A phenylalanine on one helix of the ubiquitin-like protein ATG12 from Schizosaccharomyces pombe marks this site, with charged residues beside it and a β-strand running close by. The binder is a 123-residue nanobody that meets this surface through CDR2 and CDR3.

Target sequence: MTGLVDQQELEKRLATEEDSQNEDIENQLPSIETIINTYREKENRRVNLRFKAIGRTPLLRKTVFSINASQRFEKVTRFLKKELGLPMNSSLVLYVNSSFAPSPDEIVGNLYDNFAIDSHLLINYCINVAFG

Starting nanobody: EVQLVESGGRLVRTGGSLRLSCAASGFSISGWEMGWFRQAPGKEREVVAAIDVELGITTHASFVKGRFTISRDNAKNTVYLQMNSLKPEDTAVYYCAAALNFLRIYEKRPDYWGQGTQVTVSS

Structure prediction before any mutation:
Amino acid sequence: MTGLVDQQELEKRLATEEDSQNEDIENQLPSIETIINTYREKENRRVNLRFKAIGRTPLLRKTVFSINASQRFEKVTRFLKKELGLPMNSSLVLYVNSSFAPSPDEIVGNLYDNFAIDSHLLINYCINVAFG
Amino acid sequence: EVQLVESGGRLVRTGGSLRLSCAASGFSISGWEMGWFRQAPGKEREVVAAIDVELGITTHASFVKGRFTISRDNAKNTVYLQMNSLKPEDTAVYYCAAALNFLRIYEKRPDYWGQGTQVTVSS
Repeated sequence: MTGLVDQQELEKRLATEEDSQNEDIENQLPSIETIINTYREKENRRVNLRFKAIGRTPLLRKTVFSINASQRFEKVTRFLKKELGLPMNSSLVLYVNSSFAPSPDEIVGNLYDNFAIDSHLLINYCINVAFG
Repeated sequence: EVQLVESGGRLVRTGGSLRLSCAASGFSISGWEMGWFRQAPGKEREVVAAIDVELGITTHASFVKGRFTISRDNAKNTVYLQMNSLKPEDTAVYYCAAALNFLRIYEKRPDYWGQGTQVTVSS
């Protein structure tokens, strides 16, 4: 029961009002374009990330970035490996709030909503050396 | 034959809006970091915004303060800069750039530059 309540509600309302009042429809309903744009804004919500290196891990020149909230955390890891010049199979570990390493399938928006501070999700990162 | 061609620069009034386009040819933008730079007379060229086209990850300069948005359309091989709430201080030549990572963008050493498009904001 966690579907898109706004969309279902609007479809219900449009169907009901079509049956009962055809002369007043243009002044009493939000436009379809407005409804669609509202949904697109919700699906296109972006959240801010801040990266911080742990220990001797190489620093990024720019540490603040934005990503679509619907993206999976694995995209954040891929991005950071790319920016650090690391192979995709390398041992880069990312921590949220210095407390846990999110799974690759975690949704970034959920992490942001639960752990963001000052409108940024802080992500610590470090490179694990294979030997130790 | 790599080319970046900017368009959309023009004279606008303070508070106005403008969308710049950067059409790329000779390569697919989807494997690249794309950026917008600007250069006002007598000033150094500075980064305005950048996007990792594949991953959709963006960054904007702090002076943008939410007024500008970088975006892309992979089907058109094009990057955009939507500019709202324009101020006279935004008057500059705007350049599109392509690089293999954001470090090259922020070091002002992209692999390719466009020719620039003039934006003038009048009071």

All structures and binding effects here are computed and still await experimental testing. Numbering runs sequentially along each chain, not by an antibody scheme. Each mutant is made from, and compared with, the parent sequence, meaning the best design up to that point.

Upon N101T+F102V, the complex is predicted to form less readily, so the parent sequence stays. In CDR3, Phe102 lies against the target's Phe65, Phe79 and Glu83, whereas valine keeps only the Phe79 contact and a backbone hydrogen bond to Glu83. Thr101 sits more firmly on that glutamate than Asn101 does, and the binder's Leu103 picks up contacts, apparently without compensating. Lost aromatic packing is a plausible cause, though the two swaps cannot be separated.

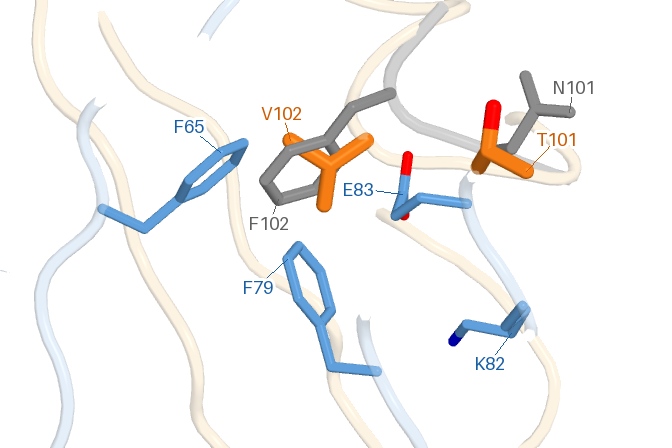
N101T+F102V beside target Phe65, Phe79, Lys82 and Glu83, with old side chains gray, new ones orange and target residues blue. Throughout, dashed lines are the polar contacts of just the one model drawn; a bond that most other predictions lack is treated as absent in the text.

Predicted affinity improves after T58Y+F102K. In CDR2, Thr58 pairs its backbone with the target's strand at Ser66 and hydrogen bonds to target Arg46. Tyrosine keeps both bonds and also rests against both residues. Lys102 stays on the target's Phe79 and Glu83 but gives up Phe65 and the backbone hydrogen bond. The added packing at 58 looks the likelier source of the gain, but the swaps come as a pair and both are carried forward.

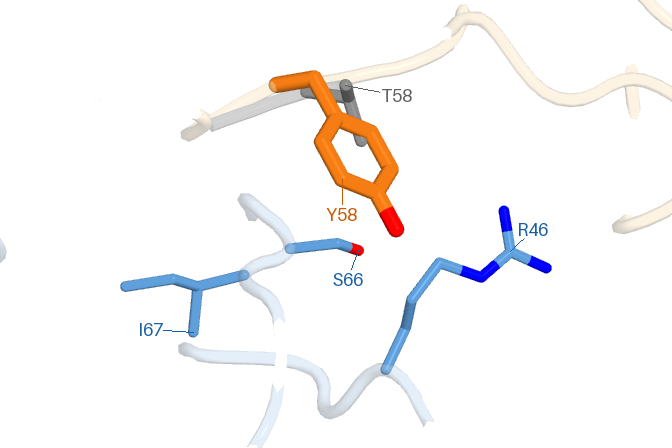
T58Y with target Arg46, Ser66 and Ile67.

For D52S+T59M, computed binding is slightly higher, and both CDR2 swaps join the parent sequence. Asp52 touches target Phe79 and forms a salt bridge with Lys82, while serine makes no consistent contact in this model. Met59 covers the target's Lys62 and Phe65 as threonine does, but without the hydrogen bond to the Val64 backbone. Meanwhile the binder's Tyr58 trades its hydrogen bond to target Arg46 for one to Asn68, and the binder's Leu103 reaches target Lys82. These exchanges do not clearly explain the small gain.

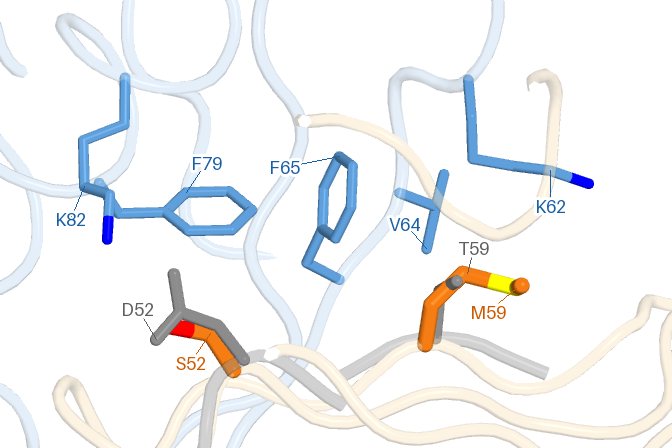
D52S+T59M with target Lys62, Val64, Phe65, Phe79 and Lys82.

Given Y58T, the mutant is expected to fall far short of the parent sequence in binding. Tyr58 now lies across the target's Arg46, Ile67 and Asn68, hydrogen bonding to Asn68 and pairing backbones with Ser66. With threonine restored, the nanobody cannot be placed reliably on the target. This single swap isolates the tyrosine, whose broad ring probably holds CDR2 against the strand, and it is retained.

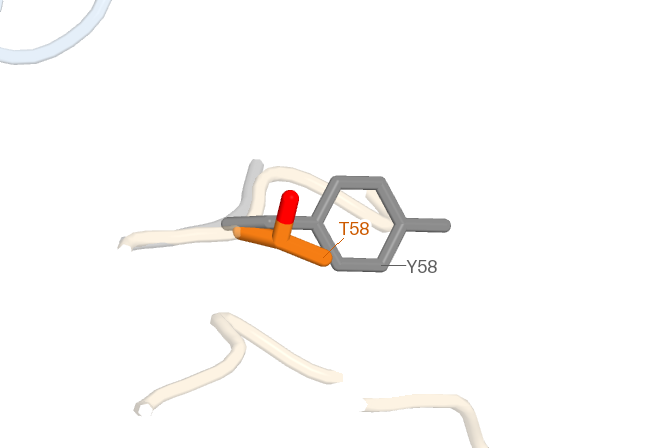
Y58T, with the old binder laid onto the new pose and no target residue near enough to draw.

Following E107W, the nanobody is predicted to bind about as strongly as before. Glu107 in CDR3 touches only target Arg61, while tryptophan spreads over Leu60, Arg61 and Lys62 and hydrogen bonds to Glu83. The larger footprint brings no evident benefit, for reasons the contacts do not reveal, and glutamate stays.

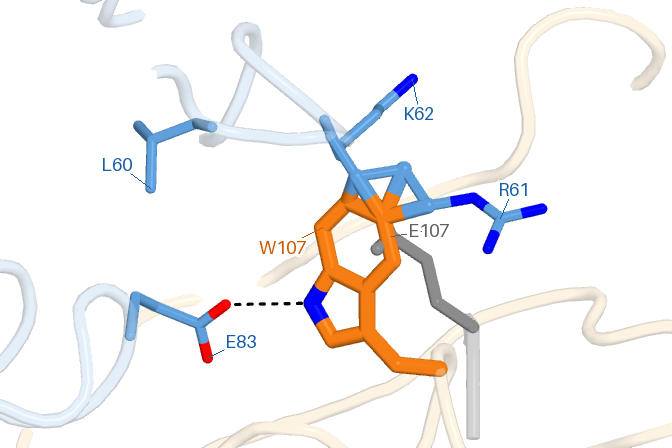
E107W with target Leu60, Arg61, Lys62 and Glu83.

In this nanobody, L55F+M59T leaves modelled binding essentially unaltered and is not kept. Leu55 in CDR2 leans on Arg78 and Phe79 of the target helix, and phenylalanine extends that to Lys82. Thr59 recovers its hydrogen bond to the target's Val64 backbone. However, the binder's Glu54 loses its salt bridge to target Lys82, and Tyr58 its hydrogen bond to target Asn68, so gains and losses may cancel.

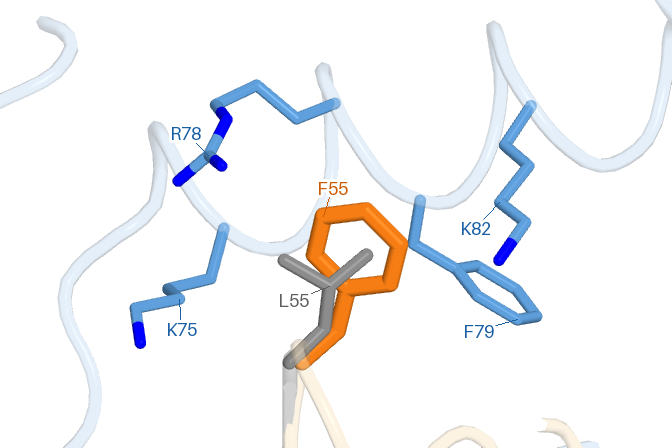
L55F with target Lys75, Arg78, Phe79 and Lys82.

With E54Q+G56F, the modelled complex forms far less readily, and the pair is dropped. Glu54 in CDR2 forms salt bridges with the target's Arg78 and Lys82, while Gly56 only grazes the target's Ser66, Ile67 and Asn68. The mutant has no dependable binding geometry to inspect. Glutamine removes a complementary charge, and phenylalanine may crowd or strain a loop suited to glycine, so either swap could be responsible.

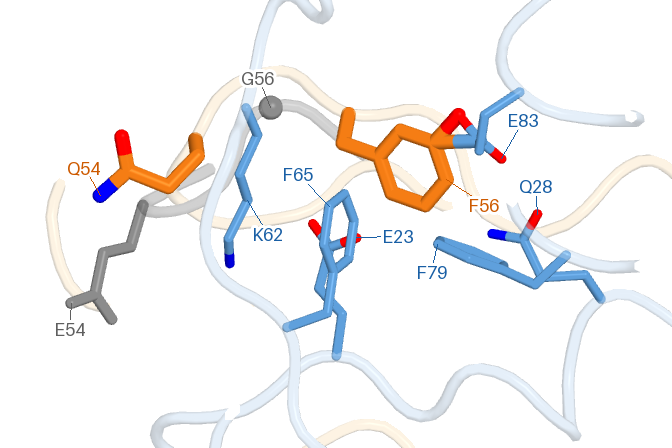
E54Q+G56F, with the old binder laid onto the new pose and target Glu23, Gln28, Lys62, Phe65, Phe79 and Glu83 drawn.

After L103S, computed affinity improves, and this mutant becomes the parent sequence. Leu103 in CDR3 sits against Lys82 and Glu83 at the end of the target helix. Serine still touches Glu83 and adds a hydrogen bond to the Lys82 backbone. Carbonyls at a helix's C-terminal end often lack partners, so a small hydroxyl probably suits this polar spot better than a hydrocarbon does.

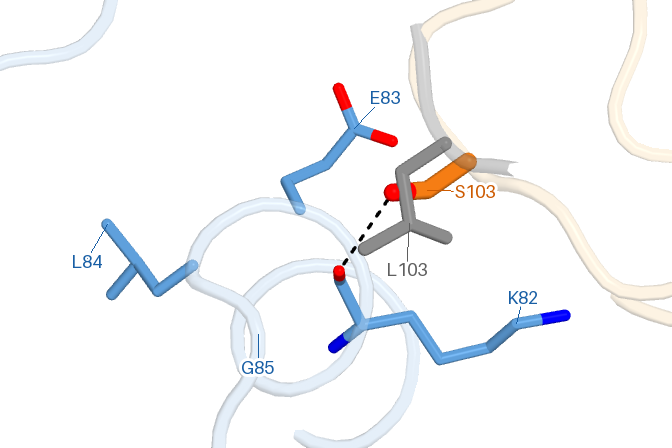
L103S with target Lys82, Glu83, Leu84 and Gly85.

For S103H+Y106D, predicted binding is lower, and the parent sequence stands. His103 loses the serine's hydrogen bond and finds no lasting partner. Further along CDR3, Tyr106 lies on the target's Lys62, Phe65 and Glu83 and hydrogen bonds to that glutamate. Aspartate forfeits all of this and brings a negative charge close to Glu83. Both swaps look unfavorable, though their shares are unknown.

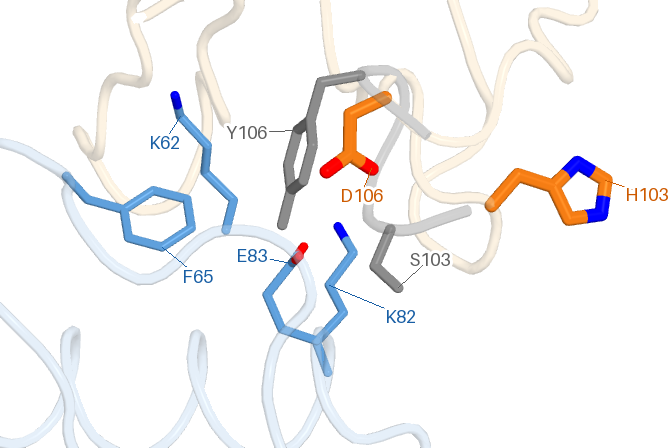
S103H+Y106D with target Lys62, Phe65, Lys82 and Glu83.

Given Y106H+E107D, the mutant is expected to roughly equal the parent sequence in binding, and does not replace it. His106 preserves the packing against target Lys62 and Phe65 and the hydrogen bond to Glu83, suggesting that another polar ring can do much of the tyrosine's job. Asp107 gains a salt bridge with target Arg61 but also approaches Glu83, where repulsion may offset it.

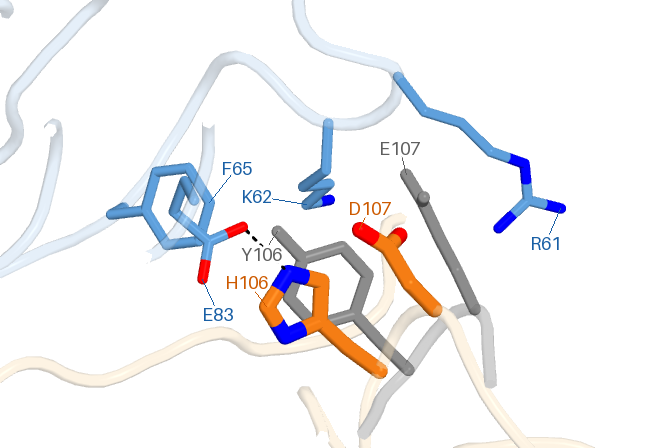
Y106H+E107D with target Arg61, Lys62, Phe65 and Glu83.

Following R104N, the modelled nanobody binds about as tightly as before, and arginine stays. Arg104 in CDR3 simply rests on target Glu83, whereas asparagine also hydrogen bonds to its side chain and backbone. The target's Lys82 switches its salt bridge from the binder's Glu54 to Glu33. New polar bonds often just replace bonds to water, which may be why little changes.

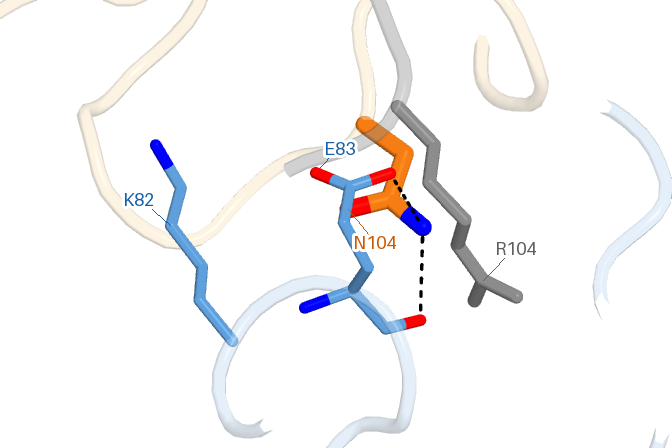
R104N with target Lys82 and Glu83.

In this binder, I57P+Y106L sharply reduces predicted binding and is discarded. Ile57 in CDR2 nestles among the target's Phe65, Ile67 and Phe79, the hydrophobic patch between strand and helix. The mutant settles into no trustworthy pose. Proline could disturb both that packing and the backbone pairing next door, while Leu106 cannot make the tyrosine's hydrogen bond to target Glu83. Neither swap can be blamed alone.

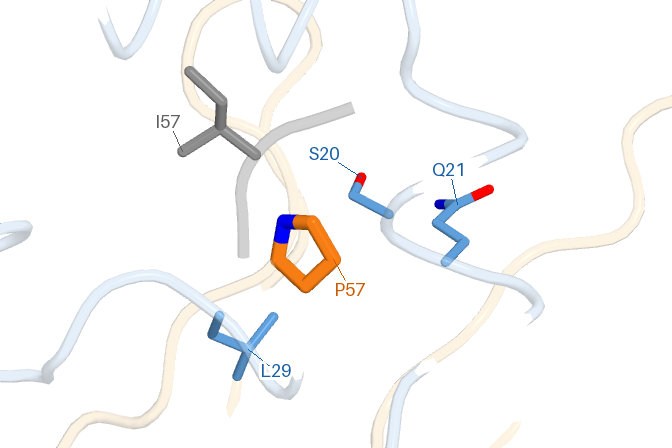
I57P, with the old binder laid onto the new pose and target Ser20, Gln21 and Leu29 drawn.

Upon Y106S, the complex is expected to form less readily, so tyrosine remains. Serine touches only target Arg61, giving up Lys62, Phe65 and Glu83, and the binder's Leu55 slips off target Arg78. A hydroxyl alone seems insufficient. Taken with the aspartate, histidine and leucine mutants, this suggests that position 106 needs a ring that can both pack and hydrogen bond.

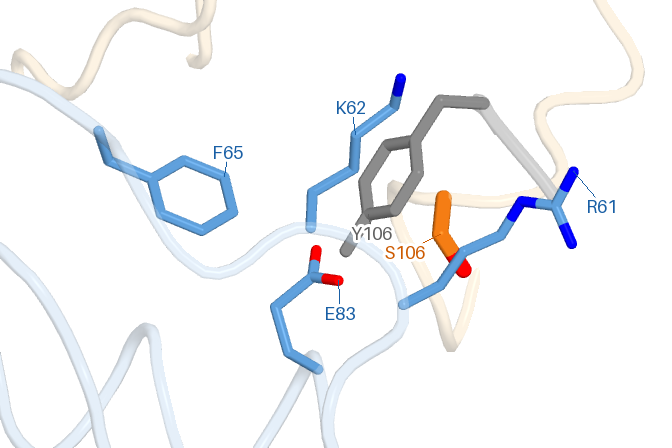
Y106S with target Arg61, Lys62, Phe65 and Glu83.

Predicted affinity after Y58I is greatly reduced, and the swap is not kept. Where tyrosine spans the target's Arg46, Ile67 and Asn68, isoleucine leaves the nanobody's placement uncertain, as the return to threonine does. Both replacements are shorter and β-branched, so hydrophobicity alone apparently cannot substitute for the tyrosine's flat ring and distant hydroxyl.

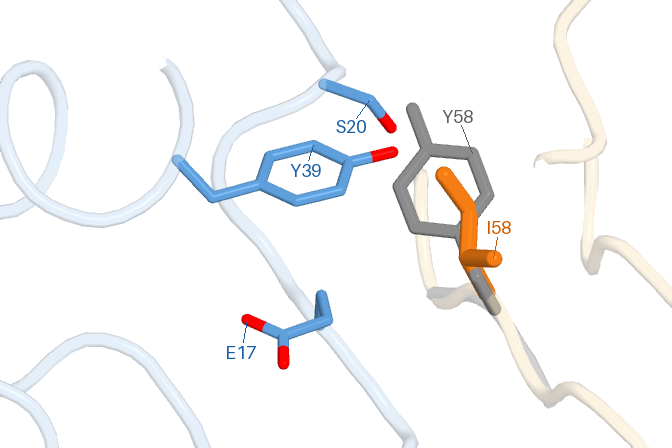
Y58I, with the old binder laid onto the new pose and target Glu17, Ser20 and Tyr39 drawn.

The best design of the series carries D52S+T58Y+T59M+F102K+L103S. It is predicted to bind far better than the starting nanobody, and its interface is modelled with confidence.

Final sequence: EVQLVESGGRLVRTGGSLRLSCAASGFSISGWEMGWFRQAPGKEREVVAAISVELGIYMHASFVKGRFTISRDNAKNTVYLQMNSLKPEDTAVYYCAAALNKSRIYEKRPDYWGQGTQVTVSS

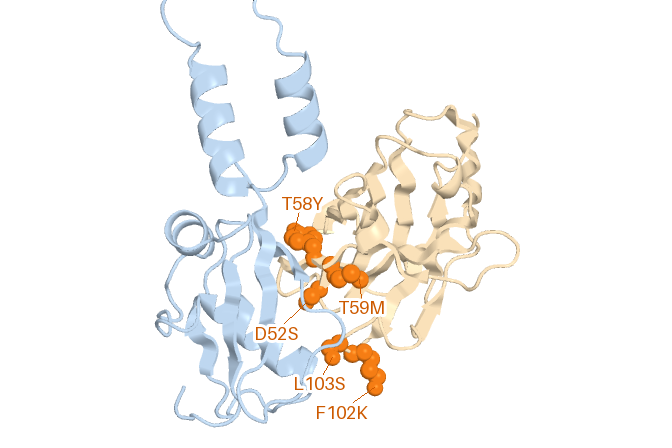
The whole final complex, with the target pale blue, the binder pale orange and side chains that differ from the start as orange spheres.

The predictions favor a binder whose CDR2 holds both the strand and the helix of ATG12. The clearest preference is tyrosine at 58, lying over target Arg46, Ile67 and Asn68 while its backbone pairs with Ser66. Around it, hydrophobic side chains at 55 and 57 cover the patch around target Phe79, glycine sits at 56, and an acid at 54 meets target Arg78 and Lys82, although these four positions are tested only in paired swaps. In CDR3, the models prefer a small hydrogen bond donor at 103 for the end of the target helix, and a polar aromatic at 106 for target Lys62, Phe65 and Glu83. Positions 104 and 107 tolerate the swaps tried, but extra contacts there earn no predicted gain.

The models argue most directly against short branched residues at 58 and serine at 106. On the weaker evidence of pairs, they also discourage proline at 57, bulk at 56, losing the charge at 54, and an acid at 106 facing the target's Glu83.